# Side-chain substitutions in a minibinder against an HCP-like protein

The target was an HCP-like protein from Agaricomycetes incertae sedis.

Target sequence: MFSYYELDSPSSSPTSDSLRVPASPHTPHTRTQRVASPIPDPTPRDDSRQVGLADQLLQEGIRHHEANRLREAAIAFERSARTPGGSGVGMLMWGLTLRHGWGCAKDESLGFSWLRRAAEAAVGDLERARAGLDISAVRGELVLAIYEVGQCFFQGWGVKKDQKMAVSYFEIAARLGDVDAQEELAFCYANGRGCKKDRKEAAKWYRAAVAQGASDVGLAWIYKEKFQ

Starting binder sequence: MDKREQKKKIVRRLLSEARRNGSISAVIVIVYALELADVIGEYPEEARELLRSFSGKTMTVEEILELIRLMLGDGFDEVMEEVEEEE

Predicted complex (target, then binder):
Amino acid sequence: MFSYYELDSPSSSPTSDSLRVPASPHTPHTRTQRVASPIPDPTPRDDSRQVGLADQLLQEGIRHHEANRLREAAIAFERSARTPGGSGVGMLMWGLTLRHGWGCAKDESLGFSWLRRAAEAAVGDLERARAGLDISAVRGELVLAIYEVGQCFFQGWGVKKDQKMAVSYFEIAARLGDVDAQEELAFCYANGRGCKKDRKEAAKWYRAAVAQGASDVGLAWIYKEKFQ
Amino acid sequence: MDKREQKKKIVRRLLSEARRNGSISAVIVIVYALELADVIGEYPEEARELLRSFSGKTMTVEEILELIRLMLGDGFDEVMEEVEEEE
Repeated sequence: MFSYYELDSPSSSPTSDSLRVPASPHTPHTRTQRVASPIPDPTPRDDSRQVGLADQLLQEGIRHHEANRLREAAIAFERSARTPGGSGVGMLMWGLTLRHGWGCAKDESLGFSWLRRAAEAAVGDLERARAGLDISAVRGELVLAIYEVGQCFFQGWGVKKDQKMAVSYFEIAARLGDVDAQEELAFCYANGRGCKKDRKEAAKWYRAAVAQGASDVGLAWIYKEKFQ
Repeated sequence: MDKREQKKKIVRRLLSEARRNGSISAVIVIVYALELADVIGEYPEEARELLRSFSGKTMTVEEILELIRLMLGDGFDEVMEEVEEEE
């Protein structure tokens, strides 16, 4: 079973780690680049064959990704994304794969479309649970899709640049505990990007991100009393 | 925090984002609807139907106000009056 959590790995590890691979599978990362792997047996079986197949294809893609077999990973992620009834993490991985061109032709517009569908799936998990913003209802690392759609709007990747929309996505992902969203949201508040400048709010979100292990270089100011 | 203040806080934040953006993705509005549903103890079918009709789209401030009306029912006018006073 996937859960929202961060796996530690040596910083010298190769690129086949968590969903938070920055720009390239070969980029060093302090978090494991592997998806929080499903157990060697798939998630608990039910009678839905389509749900089971999508997650099996996702795991196949992750194994290829971890081995730096990028073309094979891309094929498996696309098949996972297109198979009905999956967790939605296949759509996240396929969307990221397209946006970066990992083992396939780069296509930021199609990547955005798949990332948006993954974000919708994450919110669908919340809606099914009727639990407000309870992160435990969101399967695996699917909350990252909300952050990644925010980045598409912030940067203009596959969609018209819209920093106000990006801030709205970052706020949801940050409240759900995504550390990258917390850092981006803090940056937006600190500099008035897509929102009204608010250094107190920025400091709040930087402190949240640092508490989860983000770098605090250049952030001594966030601990000053006036920004509490 | 009592439920009345929680409802106002959620509505204020949603409208602030909607007005800032001009429109916001329905996905974001659903998250606010879930928070509001948790506070009010129900998630009205009419609100869910409205949100489904915007799947993959954005919602304007006016469309979001209709959602809030469906969620709050008789309490809509009181909440909106208090939220508008704080802008």

All structures and effects described here were computed, and none was confirmed by experiment.

## 1. Position 35

The first design substituted E to R at position 35. If tested, it should come out far behind the starting binder, which served as the reference. Binder E35 had formed a salt bridge with target R175 and rested against target L133, whereas the variant could not be placed reliably. Repulsion between the arginines was a likely cause.

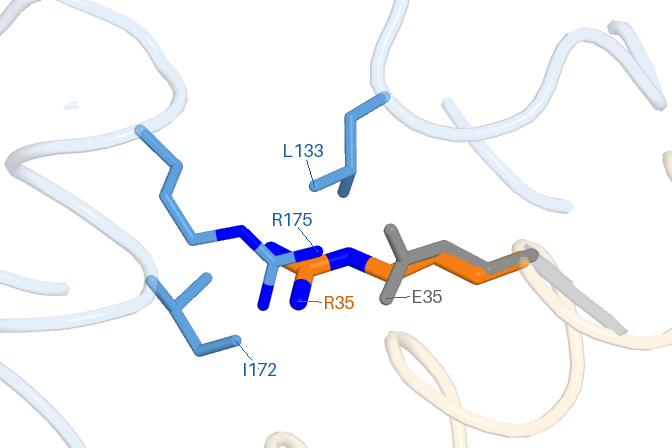
E to R at position 35, overlaid on the earlier pose, with the old side chain gray, the new one orange and target L133, I172 and R175 blue. Dashes in these pictures mark polar contacts in a single prediction; some don't hold up in repeat predictions, and the text doesn't count them.

## 2. Position 9

Our model estimated that K to D at position 9 diminished binding. Neither residue touched the target consistently. Elsewhere, binder R13 lost its salt bridge to target E171, and binder V27 and V31 lost contact with target Y169 and V123, respectively. No direct contact explained these distant changes.

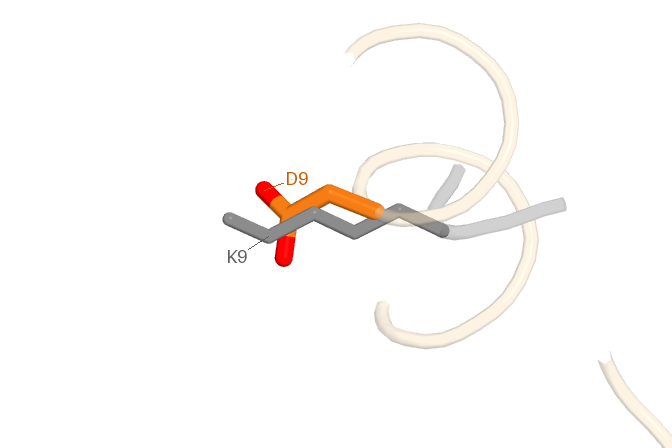
K to D at position 9, with no target residue near enough to draw.

## 3. Position 13

The variant with R to E at position 13 was predicted to bind the target far worse. Binder R13 had paired with target E171 while lying against the positive R175, and E13 paired with R175 instead. Binder R20 took over the bridge to E171 but lost its hydrogen bond to target S168, while binder N21 lost its bond to the backbone of target K164. This rearrangement may have outweighed the improved charge match.

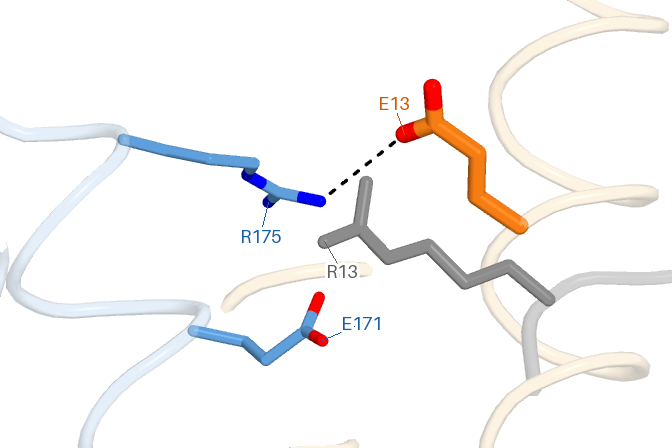
R to E at position 13, with target E171 and R175.

## 4. Positions 28 and 55

Introducing I to L at position 28 and S to K at position 55 increased the binder's predicted affinity. On the second helix, L28 kept isoleucine's contacts with target S168, Y169 and I172 and also reached I146. In a binder loop, K55 grazed target E120, where serine had made no lasting contact.

Binder V27 also gained contact with target A119, although binder R13 lost its salt bridge. Fuller packing and charge attraction were both plausible contributors, but could not be separated. This design became the reference.

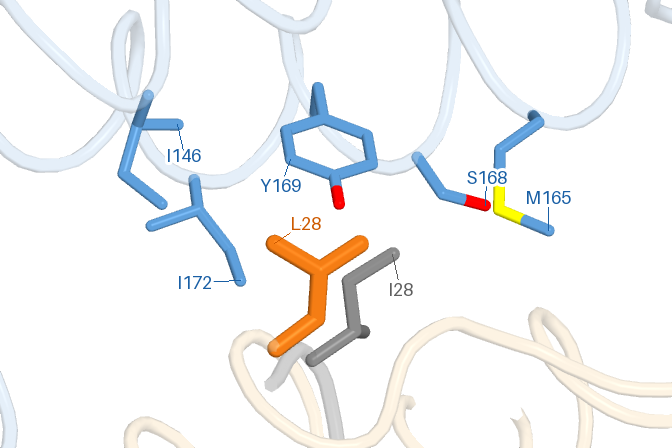
I to L at position 28, with target I146, M165, S168, Y169 and I172.

## 5. Positions 13 and 42

This design combined R to Q at position 13 with E to I at position 42, and if tested it should fall far behind the reference. Binder R13 had lain against target R175, and binder loop residue E42 had brushed target R130. No dependable complex emerged, leaving the responsibility of each substitution unresolved.

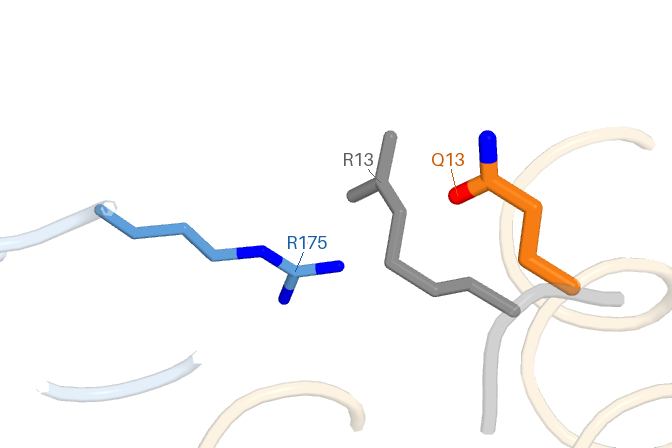
R to Q at position 13, with target R175.

## 6. Positions 35 and 58

Our model estimated that E to D at position 35, together with T to W at position 58, greatly diminished binding. Binder D35 kept the salt bridge to target R175. Binder T58 had skimmed target M165, whereas W58 lay against target R116, and the whole binder shifted. Either the shorter acid or the bulky ring could have displaced it.

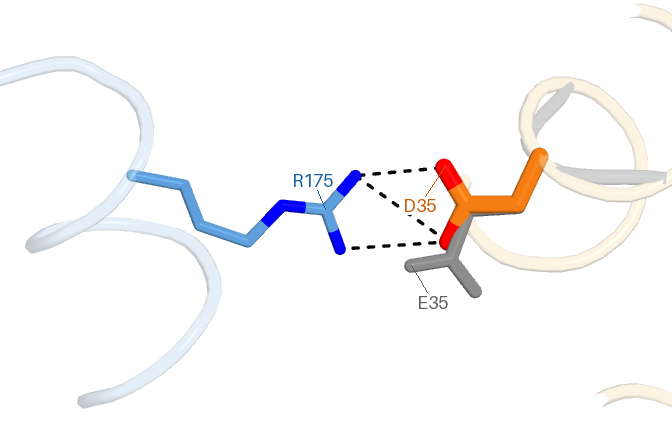
E to D at position 35, with target R175 and the old binder overlaid on the new pose.

## 7. Positions 20 and 28

The variant with R to Y at position 20 and L to E at position 28 was expected to bind much more weakly. Binder R20 had hydrogen-bonded to target S168 and the backbone of K164 and G194, while binder L28 had occupied a largely nonpolar patch. The variant's placement was uncertain. Losing those bonds or burying a carboxylate could each have been costly.

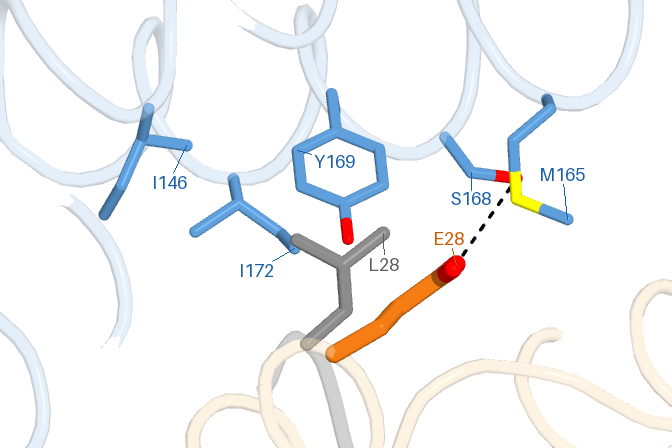
L to E at position 28, with target I146, M165, S168, Y169 and I172.

## 8. Position 43

Introducing Y to R at position 43 sharply decreased the computed affinity. From a binder loop, Y43 had both leaned on target E127 and hydrogen-bonded to it. Arginine lay against target R130 instead of pairing with E127, and the binder moved, suggesting that tyrosine had helped fix its orientation.

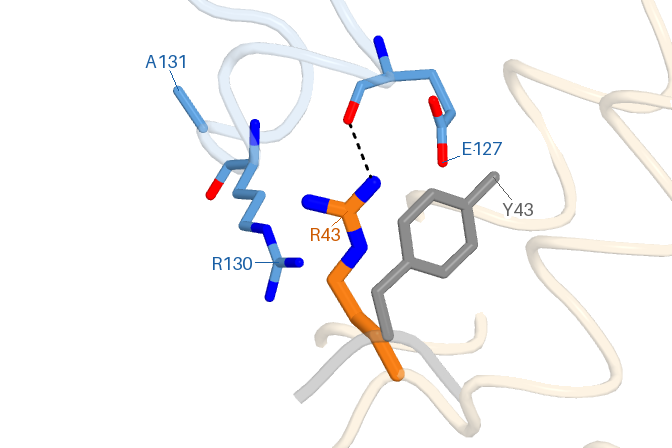
Y to R at position 43, with target E127, R130 and A131.

## 9. Position 28

If L to M at position 28 were tested, it should finish far behind the reference. Leucine had nestled among target I146, S168, Y169 and I172, but methionine yielded no trustworthy arrangement. Since both are nonpolar, the site perhaps preferred a compact, branched side chain to a longer, flexible one.

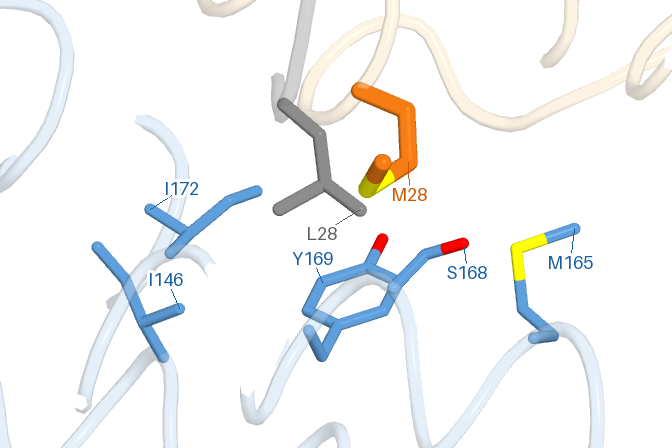
L to M at position 28, with target I146, M165, S168, Y169 and I172.

## 10. Position 28

Our model estimated that L to R at position 28 severely weakened binding. No convincing binding mode replaced the one in which leucine had met target I146 and I172. Arginine was probably too long for this patch, and its charge too costly to remove from water.

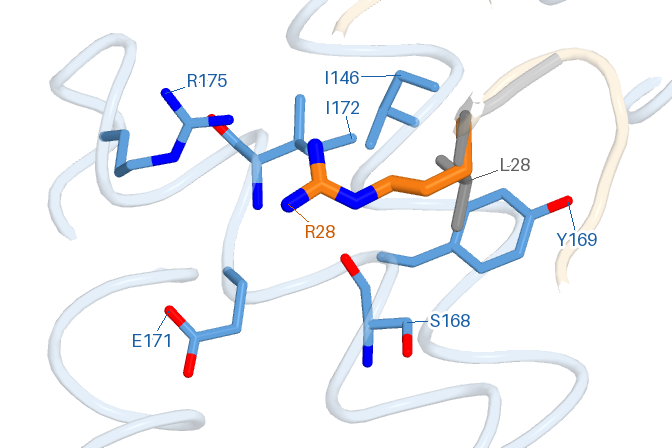
L to R at position 28, overlaid on the earlier pose, with target I146, S168, Y169, E171, I172 and R175.

## 11. Positions 21 and 30

The variant with N to D at position 21 and I to Y at position 30 bound far worse in the prediction. Binder D21 retained contact with target K164 and S168. Binder Y30 still lay against target V123 and E127, and added a hydrogen bond to E127. These local contacts did not explain the decline, although binder R20 lost its hold on target V167 and the K164 backbone.

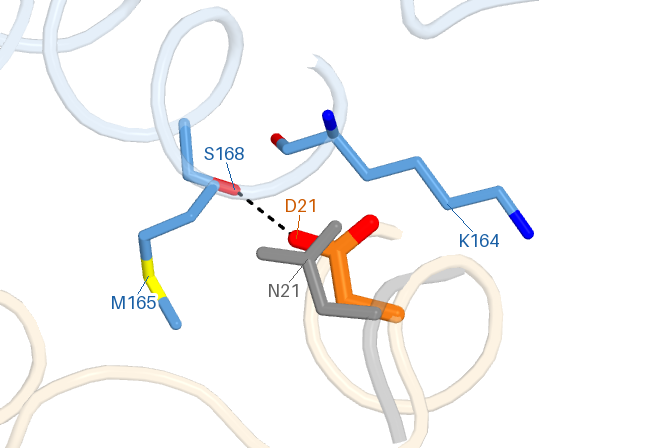
N to D at position 21, with target K164, M165 and S168.

## 12. Position 13

Introducing R to D at position 13 left the predicted affinity essentially unchanged, and the reference stood. Binder R13 had touched target R175, whereas D13 made no persistent contact. Lost packing may have offset relieved repulsion. Glutamate had fared much worse, but in the starting binder, where R13 still bridged to target E171.

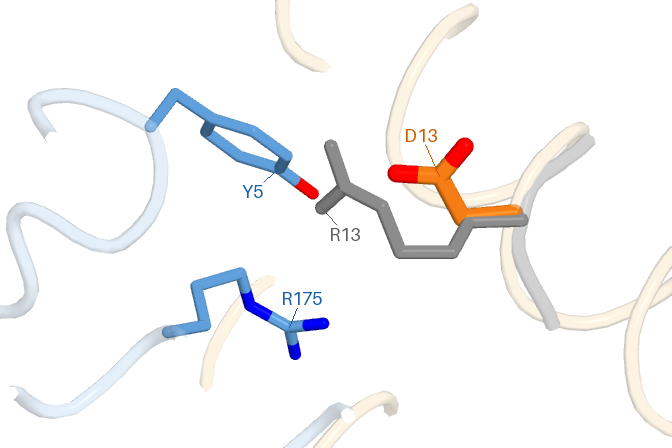
R to D at position 13, with target Y5 and R175.

## 13. Position 55

If tested, K to R at position 55 should come out about level with the reference, which was retained. Both side chains only brushed target E120, suggesting that this peripheral site accepted either positive group.

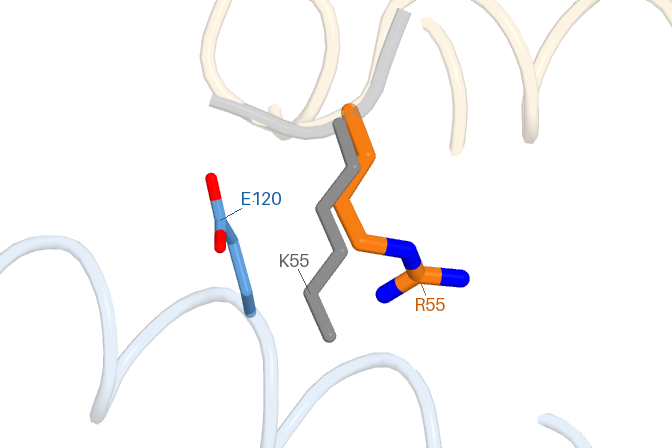
K to R at position 55, with target E120.

## 14. Position 17

Our model estimated that E to N at position 17 boosted binding. On the binder's first helix, E17 had hydrogen-bonded to target S168 but held a negative charge near target E171. The neutral amide of N17 bonded to both, apparently turning a repulsion into an attraction. Binder K55 also settled against target E120, while binder R20 lost its bond to the backbone of target G194. This design became the reference.

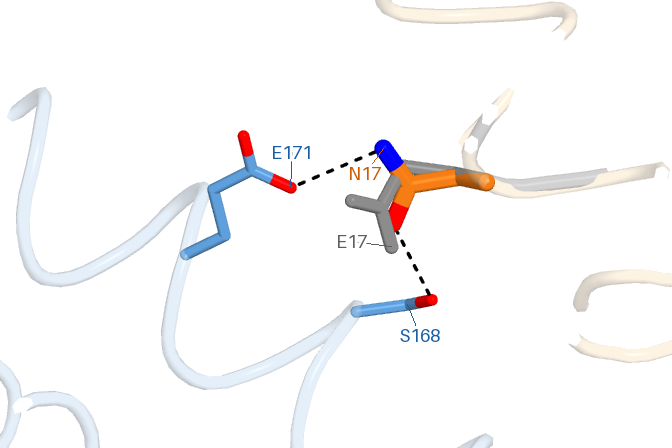
E to N at position 17, with target S168 and E171.

## 15. Position 43

The variant with Y to S at position 43 was predicted to bind far worse. Tyrosine had lain against target E127 and R130 while hydrogen-bonding to E127, and with serine the binder found no well-defined placement. Serine kept a hydroxyl but presumably lacked the ring's reach and surface.

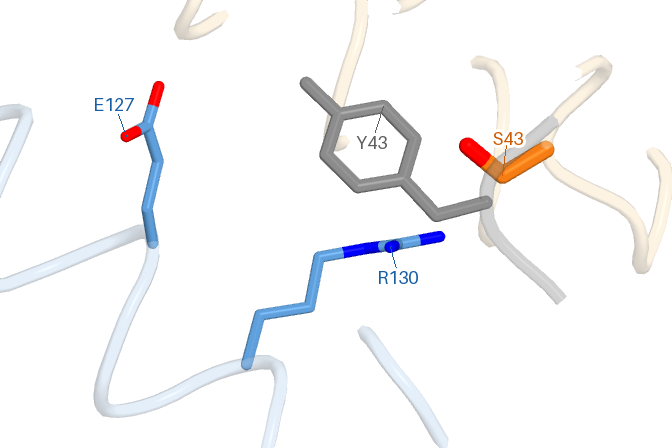
Y to S at position 43, with target E127 and R130.

## 16. Position 17

Introducing N to H at position 17 left the modelled affinity about the same, so asparagine stayed. Histidine kept the hydrogen bond to target S168 and traded the bond to E171 for packing against V167, S168 and E171. Binder Y32 gained a bond to target E171. The result fitted a preference for an uncharged hydrogen-bonding residue here.

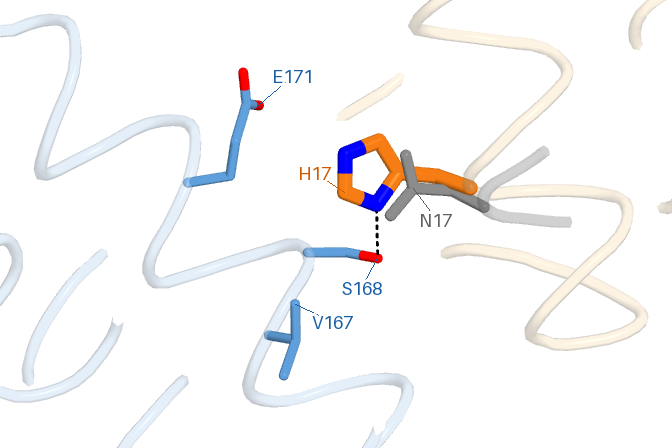
N to H at position 17, with target V167, S168 and E171.

## 17. Position 43

If Y to E at position 43 were tested, it should trail the reference. Glutamate gave up tyrosine's hydrogen bond and packing, and brought a negative charge close to target E127. Both the missing ring and the repulsion probably contributed.

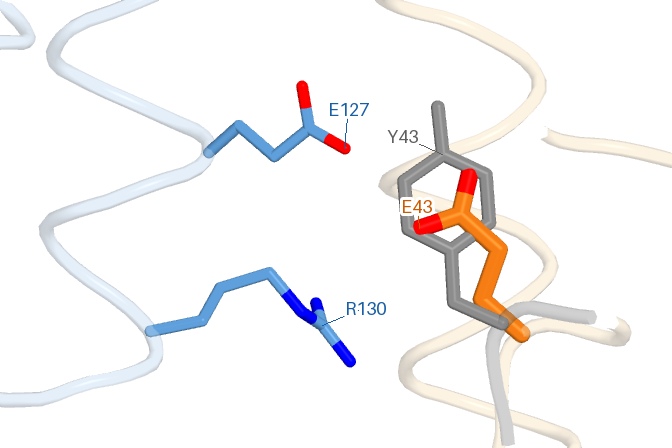
Y to E at position 43, with target E127 and R130.

## 18. Position 28

Our model estimated that L to I at position 28 did not appreciably change binding, and leucine was kept. The restored isoleucine touched target Y169 and I172 but not I146 or S168. Reaching I146 thus appeared dispensable in this setting, which cautioned against crediting leucine alone for the gain in design 4.

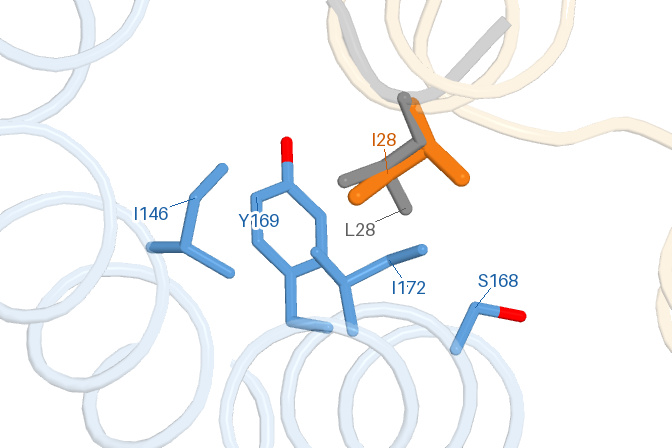
L to I at position 28, with target I146, S168, Y169 and I172.

## What the predictions favored

The best was design 14, predicted to bind far better than the starting binder. It carried E to N at position 17, I to L at position 28 and S to K at position 55.

Final binder sequence: MDKREQKKKIVRRLLSNARRNGSISAVLVIVYALELADVIGEYPEEARELLRSFKGKTMTVEEILELIRLMLGDGFDEVMEEVEEEE

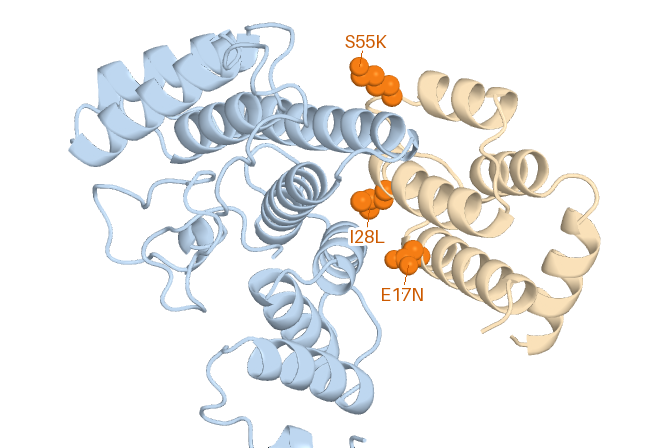
The final complex, with the target pale blue, the binder pale orange and the substituted side chains as orange spheres.

The predictions favored a nonpolar face on the binder's second helix, where V27, L28, I30, V31, Y32 and L34 covered a surface including target V123, L126, Y169 and I172. Position 28 suited leucine or isoleucine, while methionine and arginine fared poorly.

On the first helix, they favored hydrogen bonds from binder positions 17, 20 and 21 to target S168, with asparagine or histidine at 17 in place of an acid beside target E171. Binder R20 and N21 seemed worth keeping, although each was replaced only alongside another substitution.

At the edges, they favored binder E35 opposite target R175 and binder Y43 against target E127 and R130. Lysine and arginine served about equally at 55. Substitutions to avoid included arginine at 35, glutamate at 13, aspartate at 9, and arginine, serine or glutamate at 43. A new salt bridge or hydrogen bond did not ensure a predicted gain when other contacts were lost.